# Side-chain swaps in a nanobody against a glycosyl hydrolase family 31 protein

Target, a bacterial glycosyl hydrolase family 31 C-terminal domain-containing protein (possibly one domain of it): MAHLHEQFSATILQLANESAHTGESIVRHMDYVFPHLGYANIKDQFMLGDSILVAPVLAQGAVTKTIHFPAGNWQGDDGSVVIGPKIAVVNAPIERLPWYRRLK

Starting nanobody, numbered sequentially along the chain: EVQLQESGGGLVQAGGSLRLSCAASGSISSYDLMGWYRQAPGKQREVVAVINLGRYTFYVDSVKGRFTISRDNAKNTVYLQMNSLKPEDTAVYYCNVQSHGPGRINEWGKGTLVTVSS

Predicted complex (target, then binder):
């Protein structure tokens, strides 16, 4: 958890500096980054830049989260890897914010 | 349209503390990403600290252990507690908020000057 948080920090801070310099948003809708894949109505997950997927748990009391993964290999904050494209149910205990980095 | 107003800047001696506040106008109760940035004279604006949805915080190395970012979603306010201030922290400090929803919010405050004297 903390180790993976540190691995994401360099990317998050780089995106933040780029945003400060260019004025462009870091935070993007799924359909903006992955158009024409049926993501237009997704409100409970979003992208940071082109490569980090964030899927907050919005339902009170939920301990799982259904996530729409685009094509690619996605490494989660929990160390898991999900190979898209697919819809997957992941464990989301109350303290977890599910987020995934796209691997090369 | 979201408007942001920073407050809490000023002149402080090295080793001192300041707490910055950034209040958002309007009815936006959640932002995906909020942050503090600073611009020293003659330099580009740079990230200081970022907080997402109130759970995770990210800090540049130069402020780790000295600065704490936090947010109060009910008041639409983000804070930066700055301790152990150094002259190199002198800058205009700006807050920024972003969301992914329709219209994609990306708004900057007017800035608040922090001067740290040696």
């Amino acid at each position: 958890m903390a180790h993976l948080h540190e691995q994401f920090s360099a990317t998050i801070l780089q995106l933040a500096n780029e945003s400060a310099h260019t004025g462009e948003s870091i935070v993007r809708h799924m359909d903006y980054v992955f158009p024409h894949l049926g993501y237009a109505n997704i409100k409970d997950q979003f992208m940071l830049g082109d490569s980090i997927l964030v899927a907050p748990v919005l339902a009170q009391g939920a301990v799982t989260k259904t996530i729409h993964f685009p094509a690619g290999n996605w490494q989660g904050d929990d160390g898991s890897v999900v190979i898209g494209p697919k819809i997957a149910v992941v464990n989301a205990p109350i303290e977890r914010l599910p987020w995934y980095r796209r691997l090369k | 349209e979201v408007q942001l107003q920073e407050s809490g800047g000023g002149l402080v001696q090295a080793g001192g503390s300041l707490r910055l506040s950034c209040a958002a106008s309007g009815s936006i109760s959640s932002y995906d990403l909020m942050g503090w940035y600073r611009q020293a004279p003659g330099k580009q604006r740079e990230v200081v600290a970022v907080i997402n949805l109130g759970r995770y915080t990210f800090y540049v190395d130069s402020v780790k252990g000295r600065f704490t970012i936090s947010r109060d979603n009910a008041k639409n306010t983000v804070y930066l507690q700055m301790n152990s201030l150094k002259p190199e922290d002198t800058a205009v400090y700006y807050c920024n908020v972003q969301s992914h929803g329709p219209g994609r919010i990306n708004e900057w405050g007017k800035g608040t000057l922090v001067t740290v004297s040696s």

Every structure and outcome here came from computation, not from measurement.

## p.Gln98Ser and p.Asn106Leu

Binding with p.Gln98Ser and p.Asn106Leu was predicted to worsen sharply relative to the starting nanobody, which remained the working design.

Both CDR3 residues had gripped one stretch of the target. The binder's Gln98 hydrogen-bonded to target Ser19 and the backbone of Ile26 and Val27, while its Asn106 bonded to target Ser25 and the Gly23 backbone. Serine is probably too short for those bonds, and leucine's side chain cannot form any. The variant had no reliable pose, and neither swap could be blamed alone.

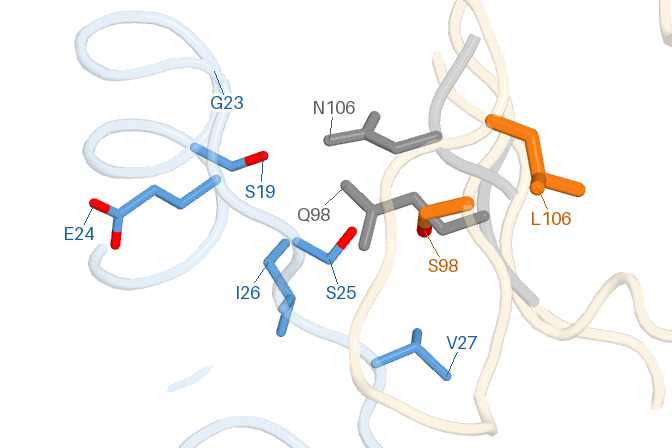
Binder swaps p.Gln98Ser and p.Asn106Leu are overlaid on the earlier pose near target Ser19 and Gly23 to Val27, with old side chains gray, new ones orange and target residues blue. The close-ups each come from a single predicted structure, whose polar contacts are dashed; the text goes by what most predictions agree on, which may be fewer bonds.

## p.Gln98Leu

The single swap p.Gln98Leu made predicted binding deteriorate severely versus the working design, and was dropped.

Leucine has roughly glutamine's bulk but lacks its polar tip. No dependable pose emerged, which suggested that filling the space beside target Ser25, Ile26 and Val27 was not enough. The loop's backbone appeared to need a hydrogen-bonding partner.

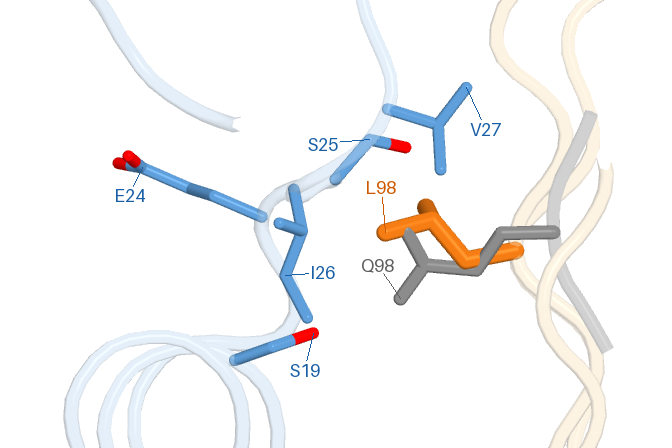
The swap p.Gln98Leu is overlaid on the earlier pose beside target Ser19 and Glu24 to Val27.

## p.His100Phe

With p.His100Phe present, the binder's modelled hold on the target loosened greatly, so histidine stayed.

The binder's His100, in CDR3, had rested against target Val27, His29 and Phe46. Phenylalanine kept a ring while removing its polar nitrogens, a seemingly reasonable change for a partly hydrophobic site. Yet this design could not be placed with confidence, and the old contacts did not explain why.

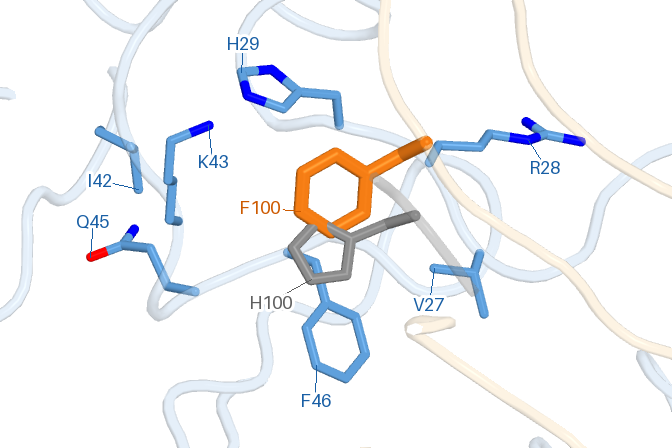
The swap p.His100Phe is shown with target Val27, Arg28, His29, Lys43 and Phe46.

## p.Val50Phe and p.Leu53Tyr

The predicted consequence of p.Val50Phe and p.Leu53Tyr was weakened binding, and neither was kept.

In CDR2, Val50 had only grazed target Ile12 and Ala16, whereas Phe50 reached target Ala16 and Ile26. However, Tyr53 found no stable partner where leucine had touched target Phe46 and Pro56. The binder's Gln98 also traded its bond to target Ser19 for one to Ser25, a bond that binder Asn106 lost. The added bulk may have disturbed the fit nearby.

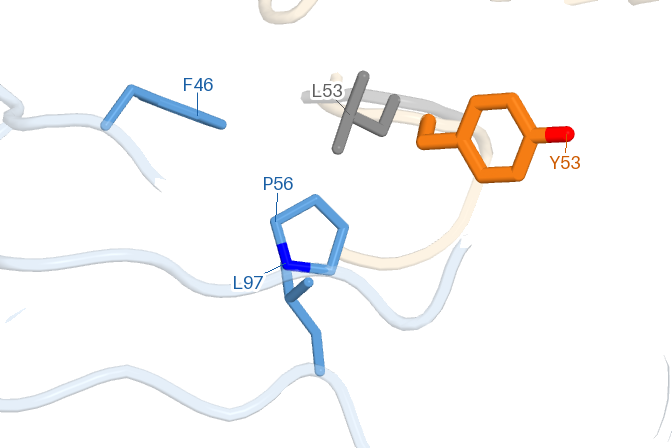
The swap p.Leu53Tyr is shown with target Phe46, Pro56 and Leu97.

## p.Val50Asn and p.Asn106Ile

With p.Val50Asn and p.Asn106Ile, computed binding came out far weaker than for the working design, which stood unchanged.

No trustworthy pose was found. Asn50 would put a polar amide beside the nonpolar target residues Ile12 and Ala16, while Ile106 would forfeit the hydrogen bonds to target Gly23 and Ser25. Either mismatch could have been responsible.

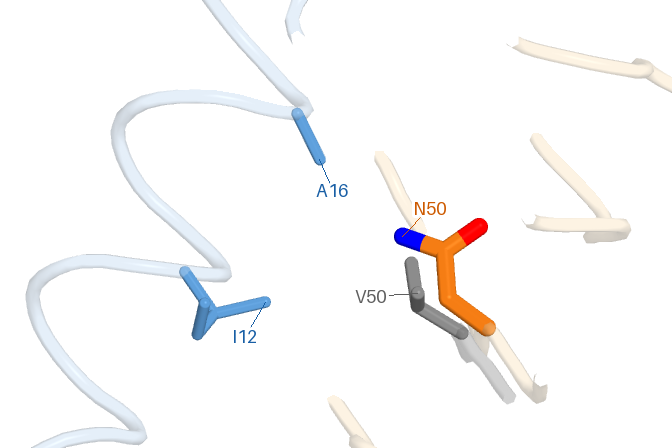
The swap p.Val50Asn is overlaid on the earlier pose near target Ile12 and Ala16.

## p.Leu53Trp and p.Tyr56Glu

Binding with p.Leu53Trp and p.Tyr56Glu was predicted to hold about level, and the working design was retained.

The binder's Trp53 kept leucine's contact with target Phe46 and exchanged Pro56 for Val54. Also in CDR2, Glu56 gave up tyrosine's contact with target Trp99, stayed against Leu97 and formed a hydrogen bond to His5. Gains and losses may simply have cancelled.

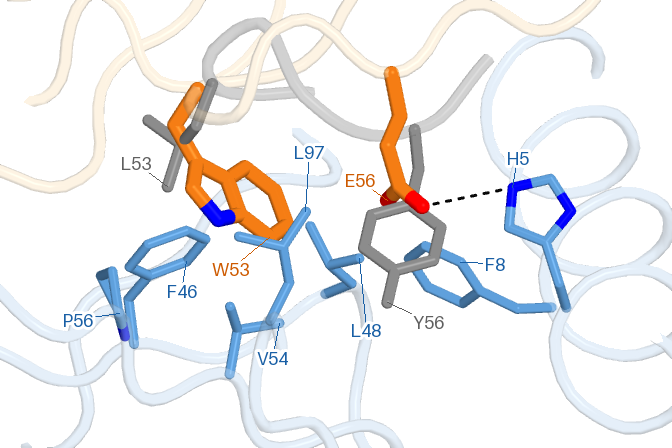
The swaps p.Leu53Trp and p.Tyr56Glu are shown with target His5, Phe46, Val54, Pro56 and Leu97.

## p.Gln98Glu

After p.Gln98Glu, predicted binding improved over the working design, and the swap was carried forward.

Glutamate has nearly the same shape as glutamine. It still lay along target Ser25, Ile26 and Val27 and bonded to the backbone of the last two, though the Ser19 bond disappeared. A charged carboxylate is a good acceptor for backbone NH groups, which may explain the gain. Elsewhere, framework Arg45 gained contact with target Ala20, including a hydrogen bond to its backbone, and binder His100 left target Val27.

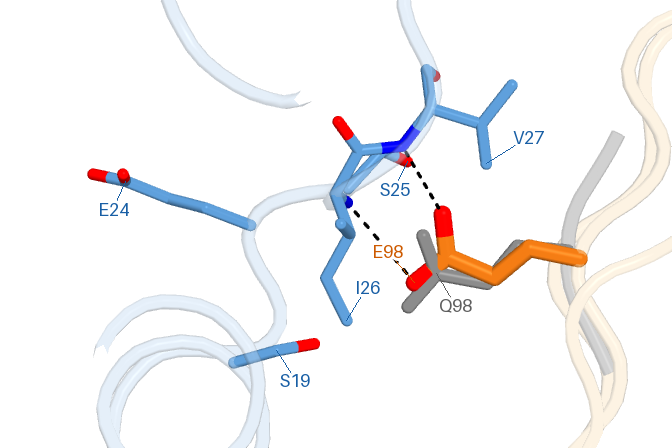
The swap p.Gln98Glu is shown with target Ser19 and Glu24 to Val27.

## p.Tyr56Trp and p.Phe58Trp

Once p.Tyr56Trp and p.Phe58Trp were present, the binder's predicted hold loosened markedly, and both were discarded.

In the working design, CDR2 residue Tyr56 now touched target His5, and Phe58 lay along the target helix at Phe8, Ser9, Ile12 and Leu13. Trp56 moved to target Phe8 and Leu97, while Trp58 lost Leu13. The larger rings perhaps fitted this helix poorly together, although the contacts changed little for so large a drop.

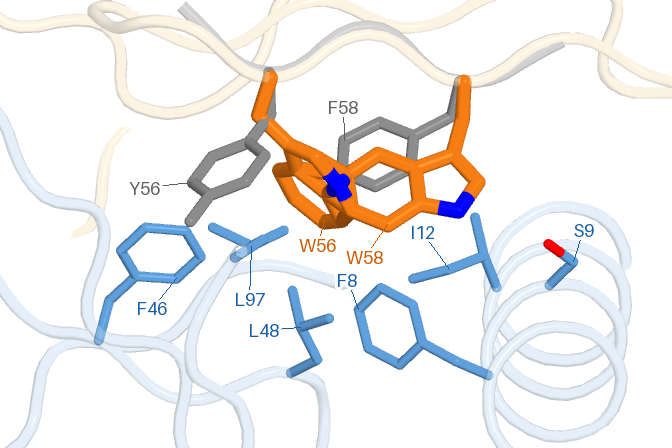
The swaps p.Phe58Trp and p.Tyr56Trp are shown near target Phe8, Ser9, Ile12 and Leu97, with the old binder overlaid on the new pose.

## p.Leu53Ile and p.Phe58Lys

The computed consequence of p.Leu53Ile and p.Phe58Lys was greatly weakened binding, so the pair was rejected.

The binder's Leu53 had by now only brushed target Leu97, and isoleucine made no lasting contact. Lys58 hydrogen-bonded to target Ser9 and touched Leu13, but lost Phe8 and Ile12, while binder Tyr56 left target His5. A flexible, charged chain was probably a poor substitute for a ring on this largely hydrophobic helix face, though that swap was not tested alone.

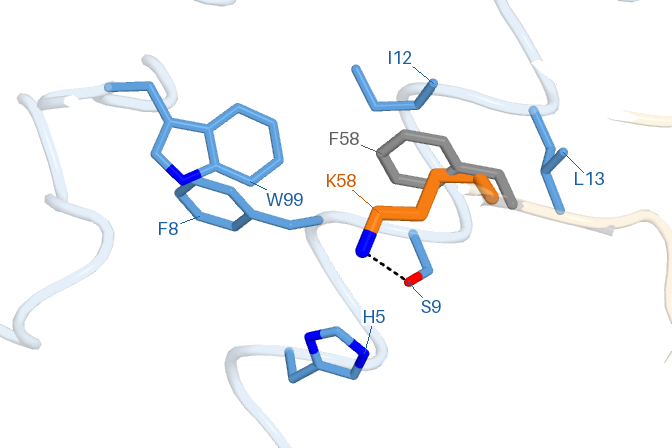
The swap p.Phe58Lys is shown with target His5, Phe8, Ser9, Ile12 and Leu13.

## p.Tyr59Leu and p.Glu98Tyr

With p.Tyr59Leu and p.Glu98Tyr, predicted binding came out much weaker than for the working design, and Tyr59 and Glu98 stayed.

The variant had no convincing pose. CDR2 residue Tyr59 had only skimmed target Leu13, so suspicion fell mainly on binder position 98. A bulky phenol would be unlikely to reproduce glutamate's bonds to the backbone of target Ile26 and Val27.

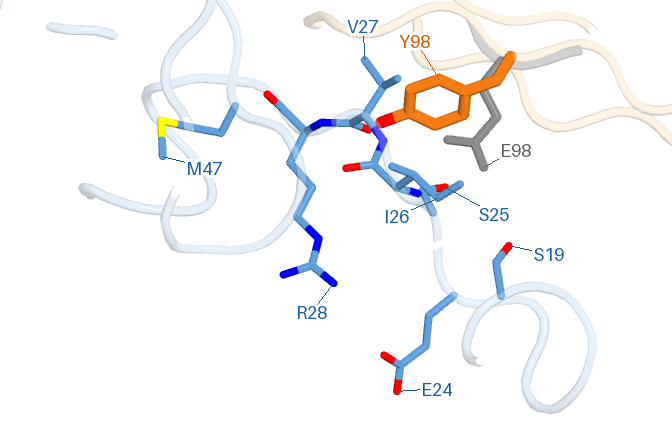
The swap p.Glu98Tyr is overlaid on the earlier pose near target Ser19 and Glu24 to Arg28.

## p.Asp32Tyr and p.His100Phe

Binding with p.Asp32Tyr and p.His100Phe was predicted to improve, and both entered the working design.

In CDR1, Asp32 had lacked a steady partner. Tyrosine spread across a hydrophobic patch formed by target Val27, Phe46, Leu48, Val54 and Leu97. The binder's Phe100 kept histidine's contact with target Phe46 and added Pro56 and Leu58, while binder Pro102 met target Lys43.

Burying this patch plausibly drove the gain. Since p.His100Phe had fared badly alone in the starting nanobody, its value apparently depended on context, here including the binder's Tyr32 and Glu98.

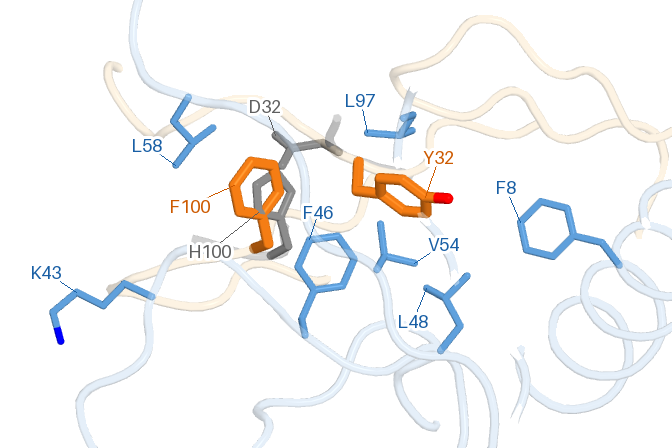
The swaps p.His100Phe and p.Asp32Tyr are shown with target Phe46, Leu48, Val54, Leu58 and Leu97.

## p.Pro102Phe and p.Arg104Phe

Together, p.Pro102Phe and p.Arg104Phe improved modelled binding over the working design, and both were adopted.

In CDR3, Phe102 leaned on target Lys43 as proline had. Arg104 had bonded to the backbone of target Val27 and touched Arg28, whereas Phe104 covered Val27, Arg28, His29 and Phe46. The binder's Asn106 also settled against target Ser25. Broader aromatic contact may have outweighed the lost hydrogen bond, but each swap's share remained unknown.

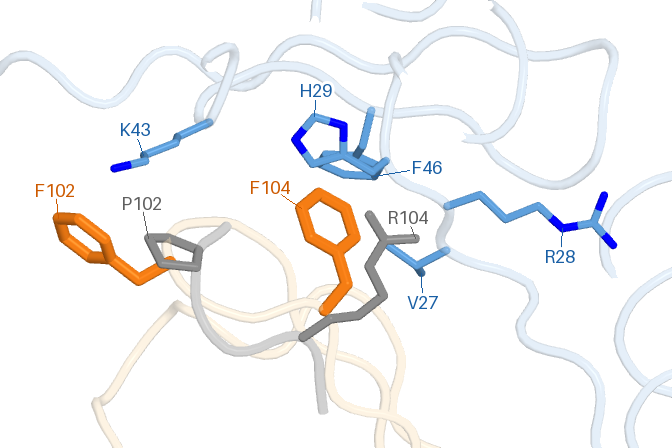
The swaps p.Arg104Phe and p.Pro102Phe are shown with target Val27, Arg28, His29, Lys43 and Phe46.

## p.Glu98Gln and p.Phe100Leu

With p.Glu98Gln and p.Phe100Leu in place, the binder's computed hold loosened greatly, and neither was retained.

The binder's Gln98 preserved the backbone bonds to target Ile26 and Val27 and added one to Ser25, which binder Asn106 lost. Leu100 shifted toward target Val27, Arg28 and His29, keeping Phe46 but leaving Pro56 and Leu58. The binder's Tyr56 also lost target His5. New framework contacts with target Leu13 and Ala20 apparently could not offset the loss of both carboxylate and ring.

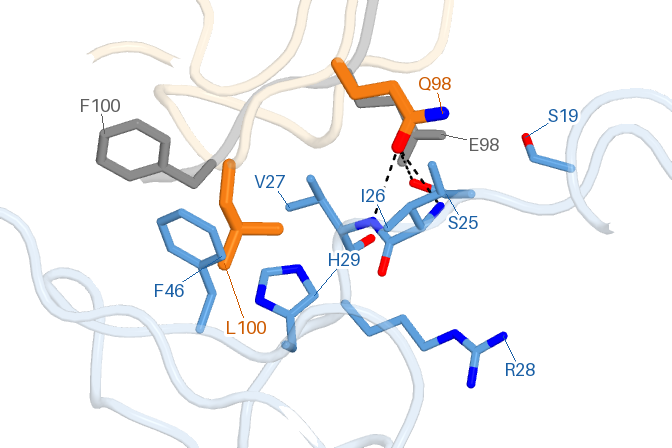
The swaps p.Glu98Gln and p.Phe100Leu are shown with target Ser19, Ser25 to His29 and Phe46.

## p.Tyr32Lys and p.Tyr59His

The expected consequence of p.Tyr32Lys and p.Tyr59His was severely weakened binding, leaving the working design unchanged.

The binder's His59 grazed target Leu13 just as tyrosine had. Lys32, however, lost the whole hydrophobic patch around target Phe46, probably because burying a charge there is costly. Neighbouring binder Tyr31 picked up target Pro56 and Leu58, but binder Phe100 lost Leu58 and binder Asn106 lost its bond to target Gly23.

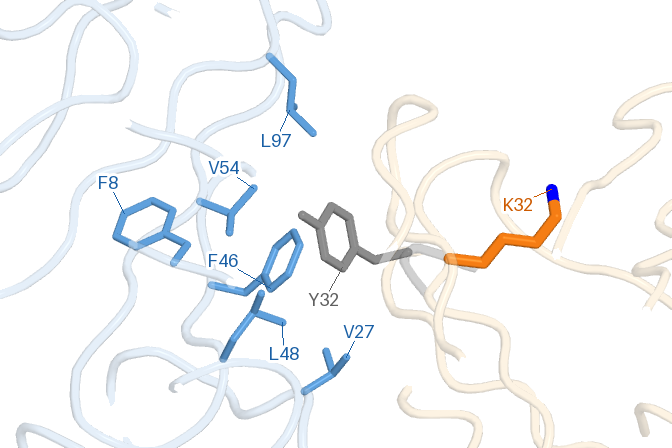
The swap p.Tyr32Lys is shown with target Val27, Phe46, Leu48, Val54 and Leu97.

## p.Val50Thr

With p.Val50Thr, predicted binding came out far weaker than for the working design, so valine stayed.

Threonine merely replaces a methyl group with a hydroxyl, yet no credible pose remained. The binder's Val50 had made only glancing contact with target Ile12 and Ala16, too little to explain the result. As with asparagine, a polar group may have been unwelcome there, or valine may have supported the nanobody's own structure.

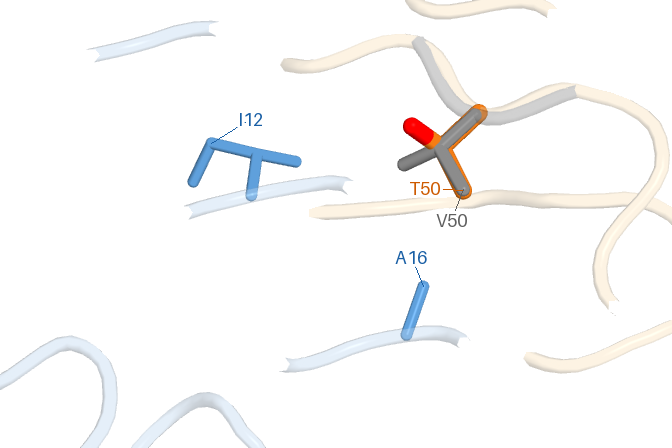
The swap p.Val50Thr is overlaid on the earlier pose near target Ile12 and Ala16.

## p.Val50Tyr and p.Phe100Met

Binding with p.Val50Tyr and p.Phe100Met was predicted to worsen, and the pair was set aside.

The binder's Tyr50 reached target Ala16 and Ile26, as Phe50 had, again without an overall benefit. Met100 kept target Phe46 and Pro56 but lost Leu58. Methionine may have been only a partial stand-in for the ring, although the two effects could not be separated.

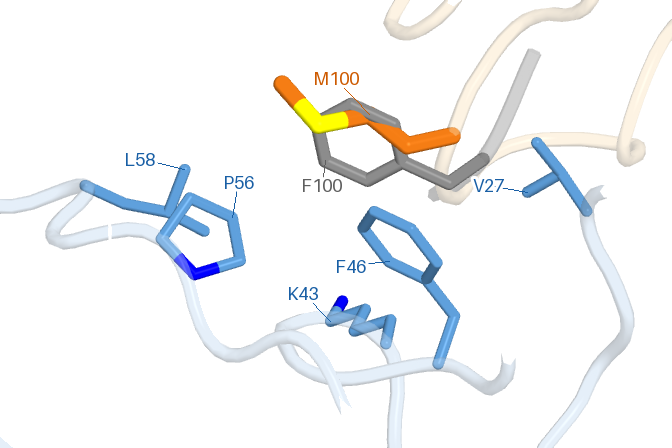
The swap p.Phe100Met is shown with target Val27, Lys43, Phe46, Pro56 and Leu58.

## p.Tyr32Gln and p.Phe104Thr

After p.Tyr32Gln and p.Phe104Thr, computed binding deteriorated steeply versus the working design, and both rings were kept.

The binder's Gln32 only brushed target Val27 and Phe46, and Thr104 scarcely reached Val27. Though unchanged, binder Phe100 lost target Pro56 and Leu58. This suggested that the rings around target Phe46 supported one another in a way that smaller polar side chains could not.

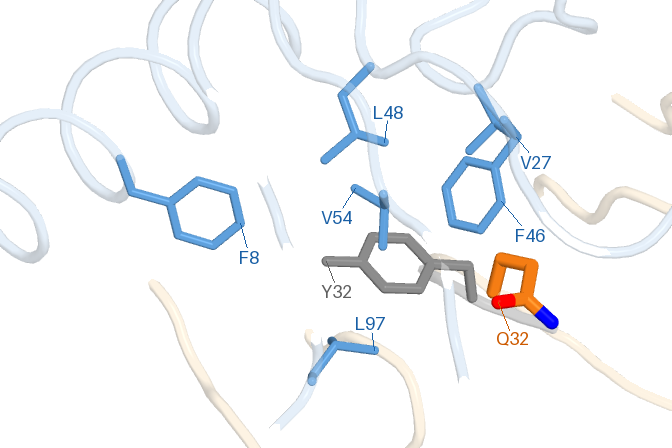
The swap p.Tyr32Gln is shown with target Val27, Phe46, Leu48, Val54 and Leu97.

## p.Phe100Leu

With p.Phe100Leu alone, the binder's predicted hold loosened sharply, so phenylalanine remained.

The binder's Leu100 touched only target Phe46, losing Pro56 and Leu58. This swap was thus enough for a large drop even with Glu98 intact. Hydrophobicity alone seemed insufficient, and in this setting the position probably needed the ring's reach.

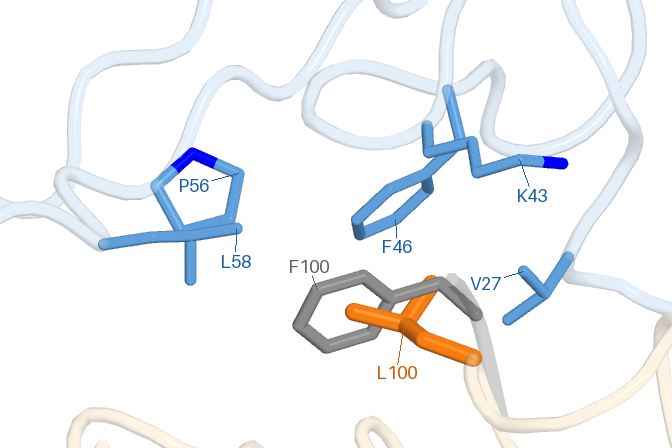
The swap p.Phe100Leu is shown with target Val27, Lys43, Phe46, Pro56 and Leu58.

## The final design

The best design combined p.Asp32Tyr, p.Gln98Glu, p.His100Phe, p.Pro102Phe and p.Arg104Phe. It was predicted to bind far better than the starting nanobody, with a confidently modelled interface.

Final sequence: EVQLQESGGGLVQAGGSLRLSCAASGSISSYYLMGWYRQAPGKQREVVAVINLGRYTFYVDSVKGRFTISRDNAKNTVYLQMNSLKPEDTAVYYCNVESFGFGFINEWGKGTLVTVSS

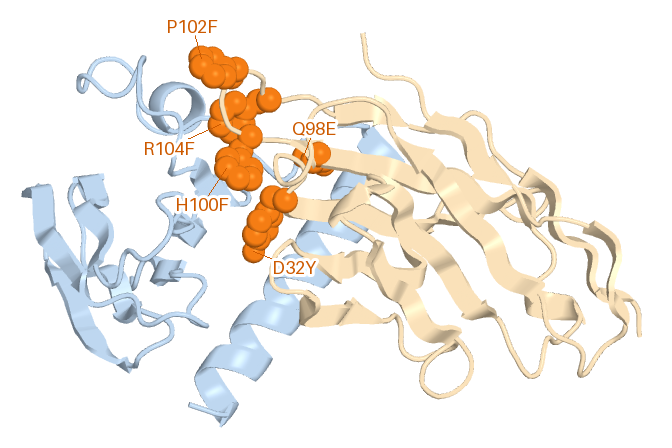
The whole final complex is shown with the target pale blue, the binder pale orange and the side chains that differ from the start as orange spheres.

## What this target wants from a binder

The predictions favored aromatic cover for the hydrophobic surface around target Phe46. Binder Tyr32 reached target Leu48, Val54 and Leu97, Phe100 extended to Pro56 and Leu58, and Phe104 covered Val27 to His29. These rings appeared to work as a group. Binder Phe102 lay against target Lys43, but its own contribution was unresolved.

Along the target loop from Gly23 to Val27, the predictions favored polar partners: glutamate at binder position 98 for the backbone of Ile26 and Val27, and asparagine at 106 for Gly23 and Ser25. On the helical face, they favored keeping binder Phe58 against target Phe8, Ser9, Ile12 and Leu13, while framework Tyr37, Gln44, Arg45, Val47 and Trp108 met the stretch from target Ala16 to His21.

They disfavored designs with nonaromatic residues replacing the rings at binder positions 32, 100 or 104, serine, leucine or tyrosine at 98, aliphatic residues at 106, lysine or tryptophan at 58, and polar or bulky replacements for Val50. Many of these swaps came in pairs, so the warnings were clearest for those tested alone: p.Gln98Leu, p.Val50Thr and p.Phe100Leu.